# Exploring replacements in a minibinder for a DUF1905 protein

The target is a DUF1905 domain-containing protein from the Bacteroidota/Chlorobiota group.

Target sequence: MTKNQQTSKRGSDLLVDKVYTIEKFEGKGGWYYVRLPEIAQDRNAKFGWVSVRGTIDHYEIRNYNLQAMGNGILFLPVKADIRKKINKKDGDQVHIRLFRDSSGLEIPEELKDCLMDEPDLYKCFMDLPEKERKSIITRICSAKKEAEKIDRIAKTLQDLSRIQKS

Starting binder sequence: PEKISATLLDEELDIHGVTRFLFRTDEGRELNVNADFDDGEWVINISFIDAEPSDVEVDALKELIQ

The predicted pose of the binder on its target:
């Protein structure tokens, strides 16, 4: 792999690189978002989601799903934790730089560390079907609190141990 | 119960905690619902594949999910 190929690939994967205004859907329970008319829906995806990576101002995002607005336009949700870190709200402008994210889900570092300490469990995890590995990673990463994340990792290791001993 | 106005076809959680639902209405339209619990509040987005939902459809689905 050469630096030149990775640099060129980065440029060819670029979807948007411009300034947008944060908006909010009307009513209670409306998302804060940026509309992205430049990005086409993926009609082959089950939910029509387009997975992206990149930045919102300087906040990095990966495996982030764009959602359909229902009029052929996609939007990028701008969650509360992101808004707090960039100190912005609806009406404010943000620099959005997005690339299509075709990579698979990475094993979260905390889980990877635990698996690497027990090579038999690492092998057991890697031998699972891809769909099952994705499900485990998703369950761990979607935790809203650190304590929940830790519990889900522990349960995963426990379940893998049962498979190995059964 | 009022849940019978649309049939849940599928459900999936993403790594950021967003749950997405695929429904089919009694009229045969398919629609996506995305929901997340963000900063102490549920946020919801409802969309159809090729058309905007009506205000009635939006209100009914918000009640069904909440």
């Amino acid at each position: 792999m050469t630096k030149n190929q990775q640099t060129s690939k980065r440029g060819s994967d670029l979807l948007v690189d411009k300034v947008y205004t944060i908006e909010k859907f009307e009513g209670k329970g409306g998302w804060y978002y940026v509309r992205l008319p430049e990005i086409a829906q993926d009609r082959n995806a089950k939910f029509g989601w387009v997975s992206v990576r990149g930045t919102i101002d300087h906040y990095e995002i990966r495996n982030y799903n764009l959602q359909a607005m229902g009029n052929g336009i996609l939007f990028l949700p701008v969650k509360a934790d992101i808004r707090k870190k960039i100190n912005k709200k609806d009406g404010d402008q943000v620099h959005i730089r997005l690339f299509r994210d075709s990579s698979g889900l990475e094993i979260p570092e905390e889980l990877k560390d635990c698996l690497m300490d027990e090579p038999d469990l690492y092998k057991c995890f890697m031998d699972l079907p891809e769909k099952e590995r994705k499900s485990i990673i998703t369950r761990i990463c979607s935790a809203k609190k650190e304590a929940e994340k830790i519990d889900r990792i522990a349960k995963t290791l426990q379940d893998l141990s049962r498979i190995q001993k059964s | 119960p009022e849940k019978i106005s649309a049939t849940l076809l599928d459900e999936e959680l993403d790594i950021h905690g967003v749950t997405r639902f695929l429904f089919r209405t009694d009229e045969g339209r398919e629609l996506n619902v995305n929901a997340d619990f963000d900063d102490g509040e549920w946020v919801i987005n409802i969309s159809f594949i090729d058309a905007e939902p009506s205000d009635v459809e939006v209100d009914a689905l918000k009640e069904l999910i909440q």

All structures and binding effects here are computational predictions, not experimental measurements.

## V18→W

Binder V18, on strand 3, rests against target W31. What does a tryptophan do here?

Prediction: The candidate is expected to be a weaker binder. It has no reliably modelled pose, so its contacts are unknown, though the large ring may not fit. The starting design remains the template, the best design so far on which each candidate is built.

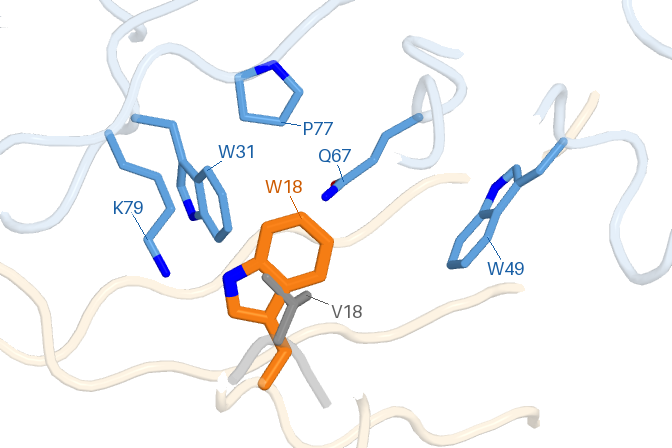
V18→W near target W31, W49 and Q67, with the old side chain gray, the new one orange and target residues blue. These views use one predicted model apiece and draw its polar contacts as dashes; the text counts only contacts that most of the models share.

## R20→H + A60→P

On strand 3, binder R20 lies against target F47 and W49, while A60 in the binder's helix has no lasting target contact. How does this pair fare?

Prediction: The pair is predicted to improve binding and enters the template. H20 keeps both aromatic contacts and adds target Q67; P60 still makes no lasting contact. A compact polar side chain may suit position 20, but neither replacement can be credited alone.

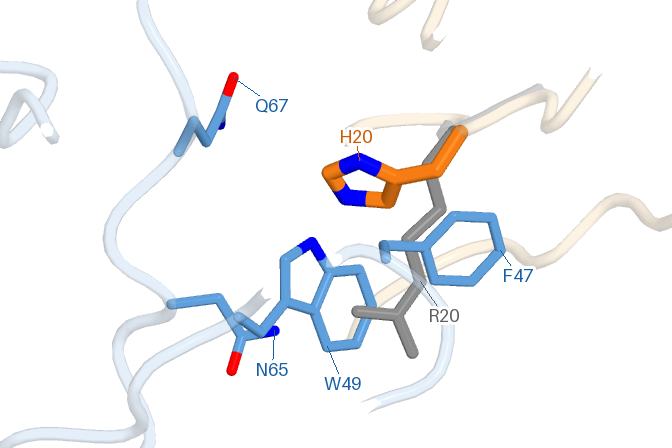
R20→H beside target F47, W49 and Q67.

## W42→T

Binder W42, on strand 5, only grazes target G29. What happens with the smaller threonine?

Prediction: The replacement is predicted to impair binding and is dropped. T42 grazes the same glycine, so the contacts do not explain the result.

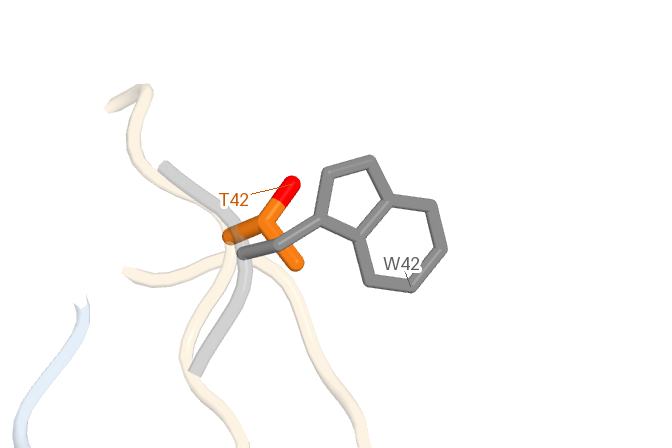
W42→T, with no target residue near enough to show.

## L22→Y + I49→F

Binder L22 (strand 3) and I49 (strand 5) both touch target F47, and the I49 backbone hydrogen-bonds to target Q41. What if both become aromatic?

Prediction: A much weaker binder is expected, so the template stands. Both rings touch target F47, and F49 also meets target K46, which loses its salt bridges to binder D10 and E12. Those lost charge pairs may be the cost, though the two replacements cannot be separated.

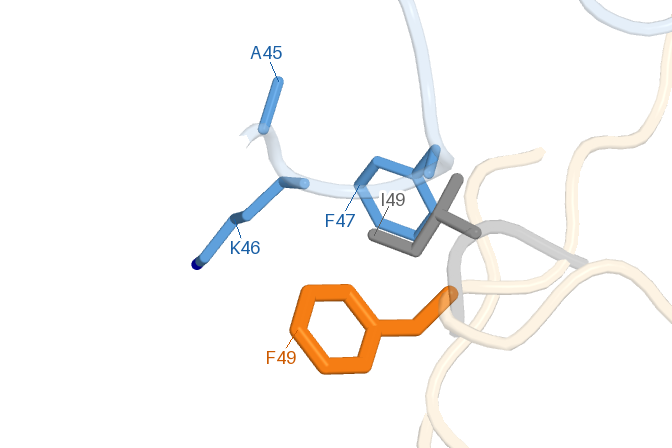
I49→F near target K46 and F47, with the old binder overlaid on the new pose.

## D14→L

Binder D14, on strand 2, lightly brushes target W49, N65, T138 and S142. How does a hydrophobic leucine compare?

Prediction: Leucine is predicted to impair binding greatly, and D14 stays. No dependable pose emerges; perhaps these largely polar surroundings favor a small acidic side chain.

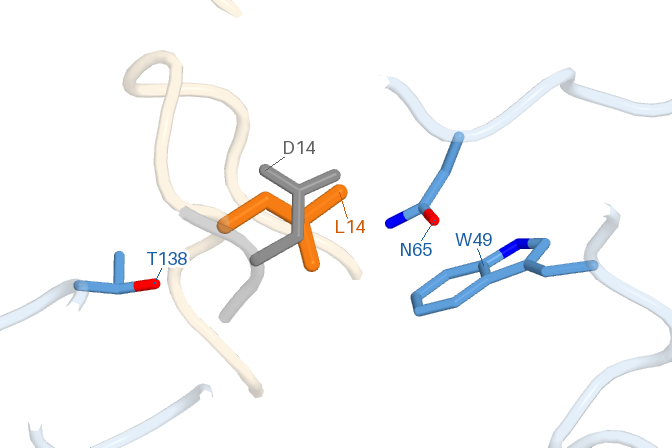
D14→L near target W49, N65 and T138.

## N45→L

On strand 5, binder N45 touches target W31 and F75 and hydrogen-bonds to the backbone of target A68. What follows when leucine takes its place?

Prediction: This candidate is expected to be a stronger binder and becomes the template. L45 nestles among target F25, W31, Y33, M69 and F75. Covering this hydrophobic patch probably outweighs the lost hydrogen bond.

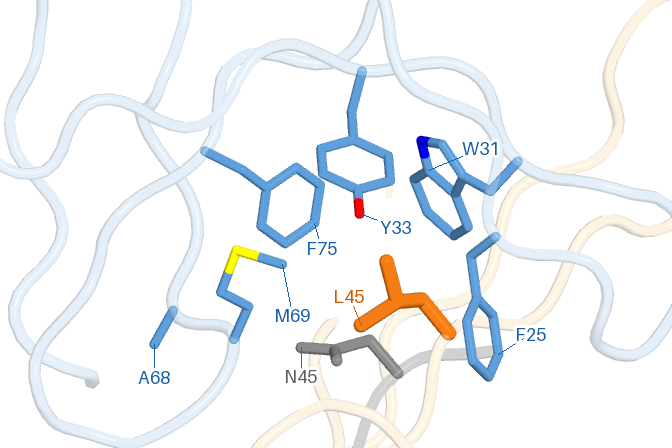
N45→L among target F25, W31, Y33, M69 and F75.

## H20→F

Binder H20 sits against target F47 and W49. How does phenylalanine fare beside these rings?

Prediction: It is predicted to impair binding, so H20 remains. F20 keeps both neighbors, but binder D36 loses its salt bridge to target K144. Position 20 may need polarity or compactness more than a hydrophobic ring.

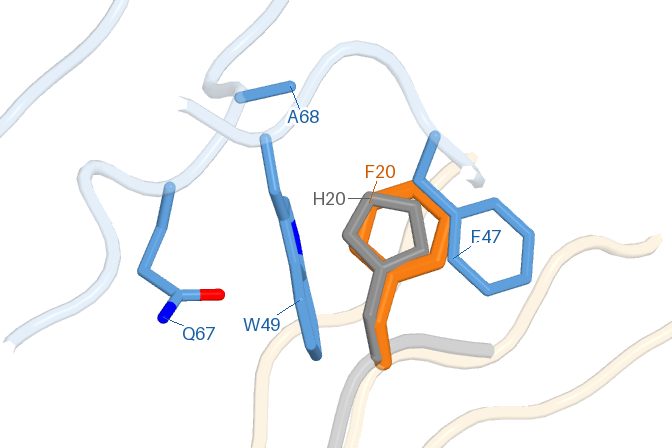
H20→F beside target F47 and W49.

## V43→S

Binder V43, on strand 5, contacts target G29 and W31. What is the effect of a small, polar serine?

Prediction: The candidate is expected to be a much weaker binder and is set aside. S43 keeps target G29 but loses W31. Valine probably supplies useful hydrophobic contact, and its branched shape also favors a strand.

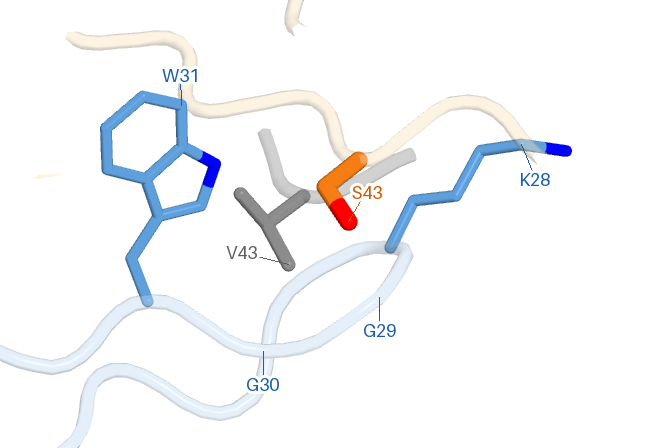
V43→S near target G29 and W31.

## L45→W

Binder L45 touches target F25, W31, Y33, M69 and F75. What does a larger hydrophobic residue do in this patch?

Prediction: Tryptophan is predicted to impair binding, and the template keeps leucine. W45 gains a hydrogen bond to the backbone of target M69 but loses F25, and the pose shifts. The patch seems to suit a medium-sized hydrophobic residue at this position.

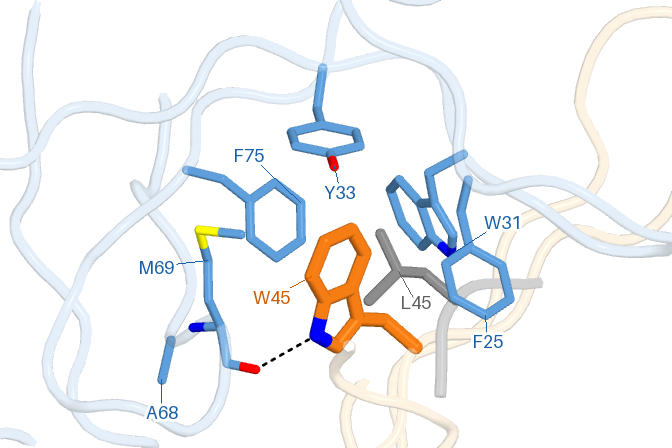
L45→W among target F25, W31, Y33, M69 and F75.

## H20→W

The histidine at binder position 20 contacts target F47 and W49. What about tryptophan's double ring?

Prediction: A much weaker binder is expected, leaving the template unchanged. W20 touches the same pair, while the backbone hydrogen bond of binder I44 moves from target K28 to G29. The added bulk may disturb how the binder's sheet sits.

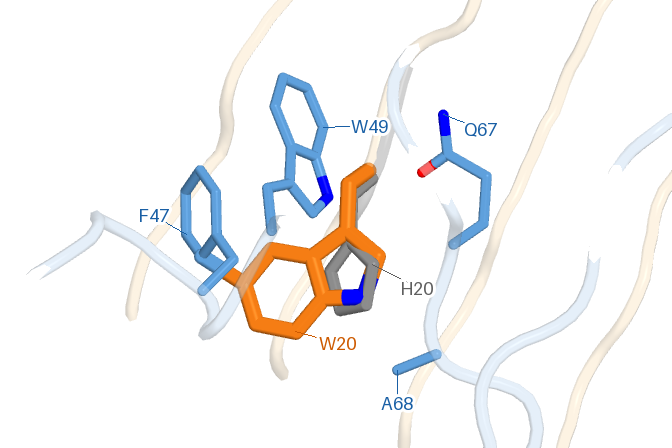
H20→W beside target F47 and W49.

## E41→M

Binder E41, on strand 5, scarcely reaches target G29. What happens when uncharged methionine replaces it?

Prediction: The replacement is predicted to impair binding sharply and is discarded. M41 settles against G29, but the pose shifts and binder D10, E11 and E12 lose contacts with target K46 or F47. The local gain probably cannot offset those losses.

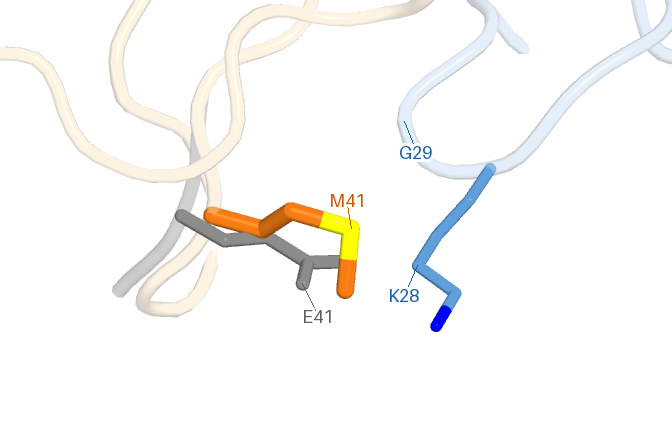
E41→M near target K28 and G29.

## D14→H + S47→T

Binder D14 now touches target W49 and hydrogen-bonds to Q67. Binder S47, on strand 5, touches target M69 and hydrogen-bonds to its backbone. How do these replacements fare together?

Prediction: The candidate is expected to be a weaker binder, so neither is kept. H14 retains target W49 but bonds to N65 instead of Q67, while T47 touches M69 without the hydrogen bond. Either larger side chain could be responsible.

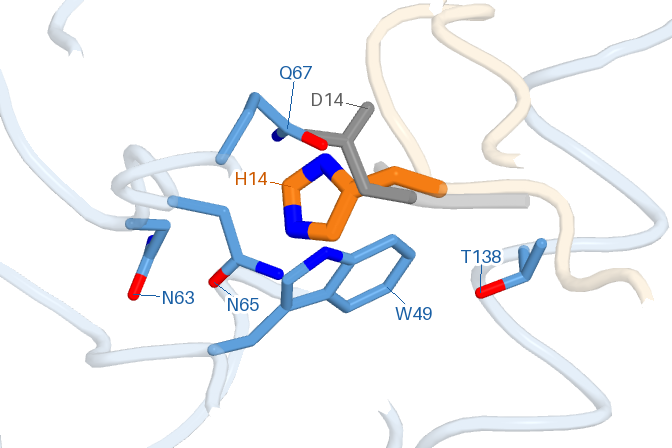
D14→H near target W49, N65 and Q67.

## L13→H + S54→E

Binder L13, on strand 2, lies against target helix residues T138 and S142; binder loop residue S54 skims target F25. What comes of changing both?

Prediction: Together they are predicted to impair binding greatly, and the template stands. H13 only brushes T138, and E54 has no consistent contact. Losing leucine's fit against the helix is a plausible cause, but it is not tested alone.

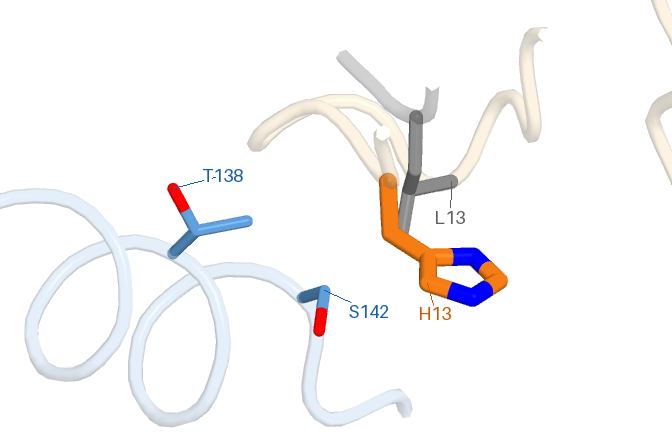
L13→H beside target T138 and S142.

## H20→Y

Binder H20 still rests on target F47 and W49. How does tyrosine, a ring with a hydroxyl group, compare?

Prediction: The candidate is expected to be a weaker binder, so histidine stays. Y20 keeps both contacts, but binder I44 and A51 lose backbone hydrogen bonds to target K28 and N71, respectively. As with phenylalanine and tryptophan, a ring larger than histidine's seems hard to accommodate.

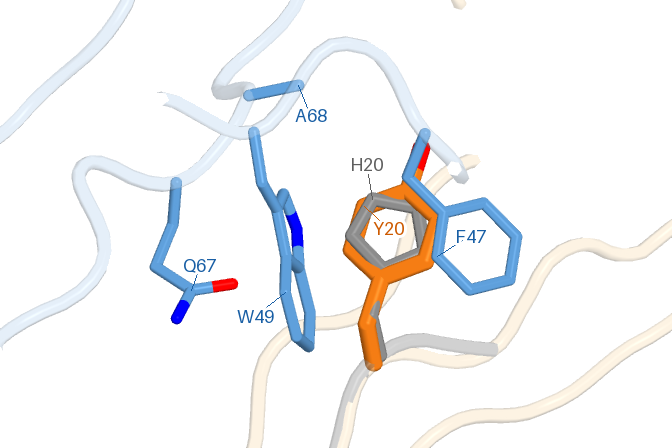
H20→Y beside target F47 and W49.

## S47→A

Binder S47 contacts target M69 and hydrogen-bonds to its backbone. What happens without the serine hydroxyl?

Prediction: Alanine is predicted to improve binding and joins the template. The pose shifts, leaving A47 just brushing target F25, while binder I15, E30 and N32 gain contacts with target T138, G70 and A68, respectively. The benefit probably comes from this repositioning more than from alanine's own contact.

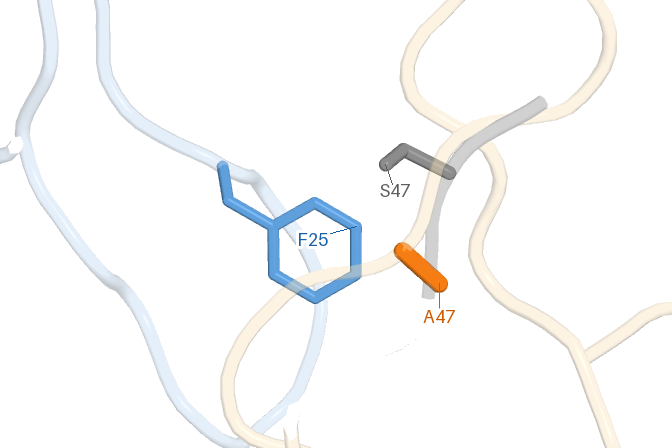
S47→A near target F25, with the old binder overlaid on the new pose.

## A51→S

Binder loop residue A51 touches target M69 and N71, and its backbone hydrogen-bonds to target R35 and M69. What does adding a hydroxyl do?

Prediction: Binding is predicted to stay about the same, and the template keeps alanine. S51 preserves both backbone bonds and hydrogen-bonds to target N71. That new bond may merely replace one with water.

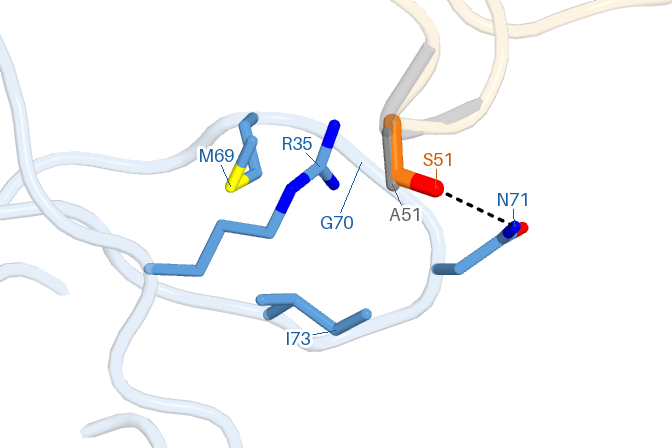
A51→S near target R35, M69 and N71.

## H20→Q

In the current template, binder H20 touches target W49 and hydrogen-bonds to Q67. How does a flexible glutamine fare?

Prediction: A comparable binder is expected, so H20 is retained. Q20 touches target F47, W49 and A68, hydrogen-bonding to W49 and the A68 backbone. A polar side chain of similar size apparently serves as well, even without a ring.

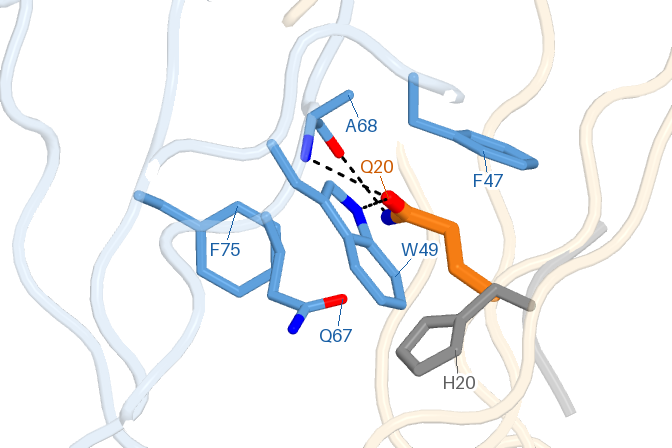
H20→Q among target F47, W49, Q67 and A68.

## A51→E

Binder A51 sits against target M69 and N71, with backbone bonds to M69 and the positively charged R35. What does a negative glutamate do here?

Prediction: Glutamate is predicted to impair binding and is not adopted. E51 keeps the backbone bonds but loses target N71 and forms no salt bridge with R35. This loop position seems to prefer a small residue.

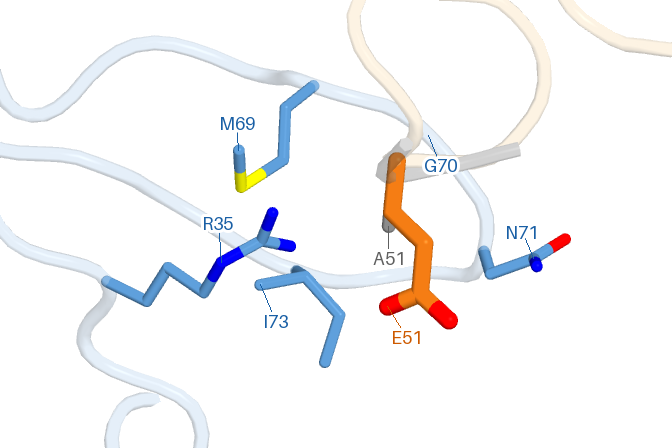
A51→E near target R35, M69 and N71.

## The final design: R20→H + N45→L + S47→A + A60→P

The best design overall is: PEKISATLLDEELDIHGVTHFLFRTDEGRELNVNADFDDGEWVILIAFIDAEPSDVEVDPLKELIQ

It is expected to be a much stronger binder than the starting design, and its interface is modelled with confidence.

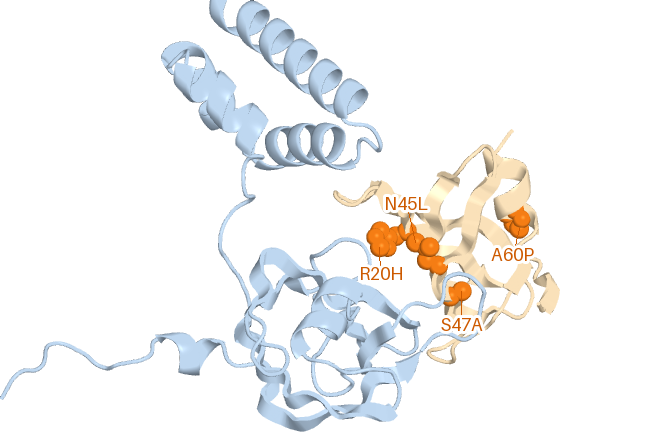
The final complex, with the target pale blue, the binder pale orange and side chains that differ from the start as orange spheres.

## What this target wants from a binder

The predictions favor hydrophobic side chains on strand 5 facing target F25, W31, Y33, M69 and F75. In the final pose, binder I46 and F48 cover most of this patch, while L45 and strand 3's V18 touch W31. Leucine is preferred at binder position 45, alanine at 47, and alanine or serine at 51, whose backbone bonds to target R35 and M69.

Beside target W49, binder position 20 favors a moderately sized polar residue, histidine or glutamine. Acidic binder residues D10, E12 and D36 pair with the target's lysines K46, K134 and K144, and binder L13 and I15 lie against the target helix.

The predictions argue against larger aromatic rings at binder positions 18, 20 and 45, leucine at 14, serine at 43 and glutamate at 51. They also favor keeping binder E41 and W42: a residue with little target contact is not necessarily free to change.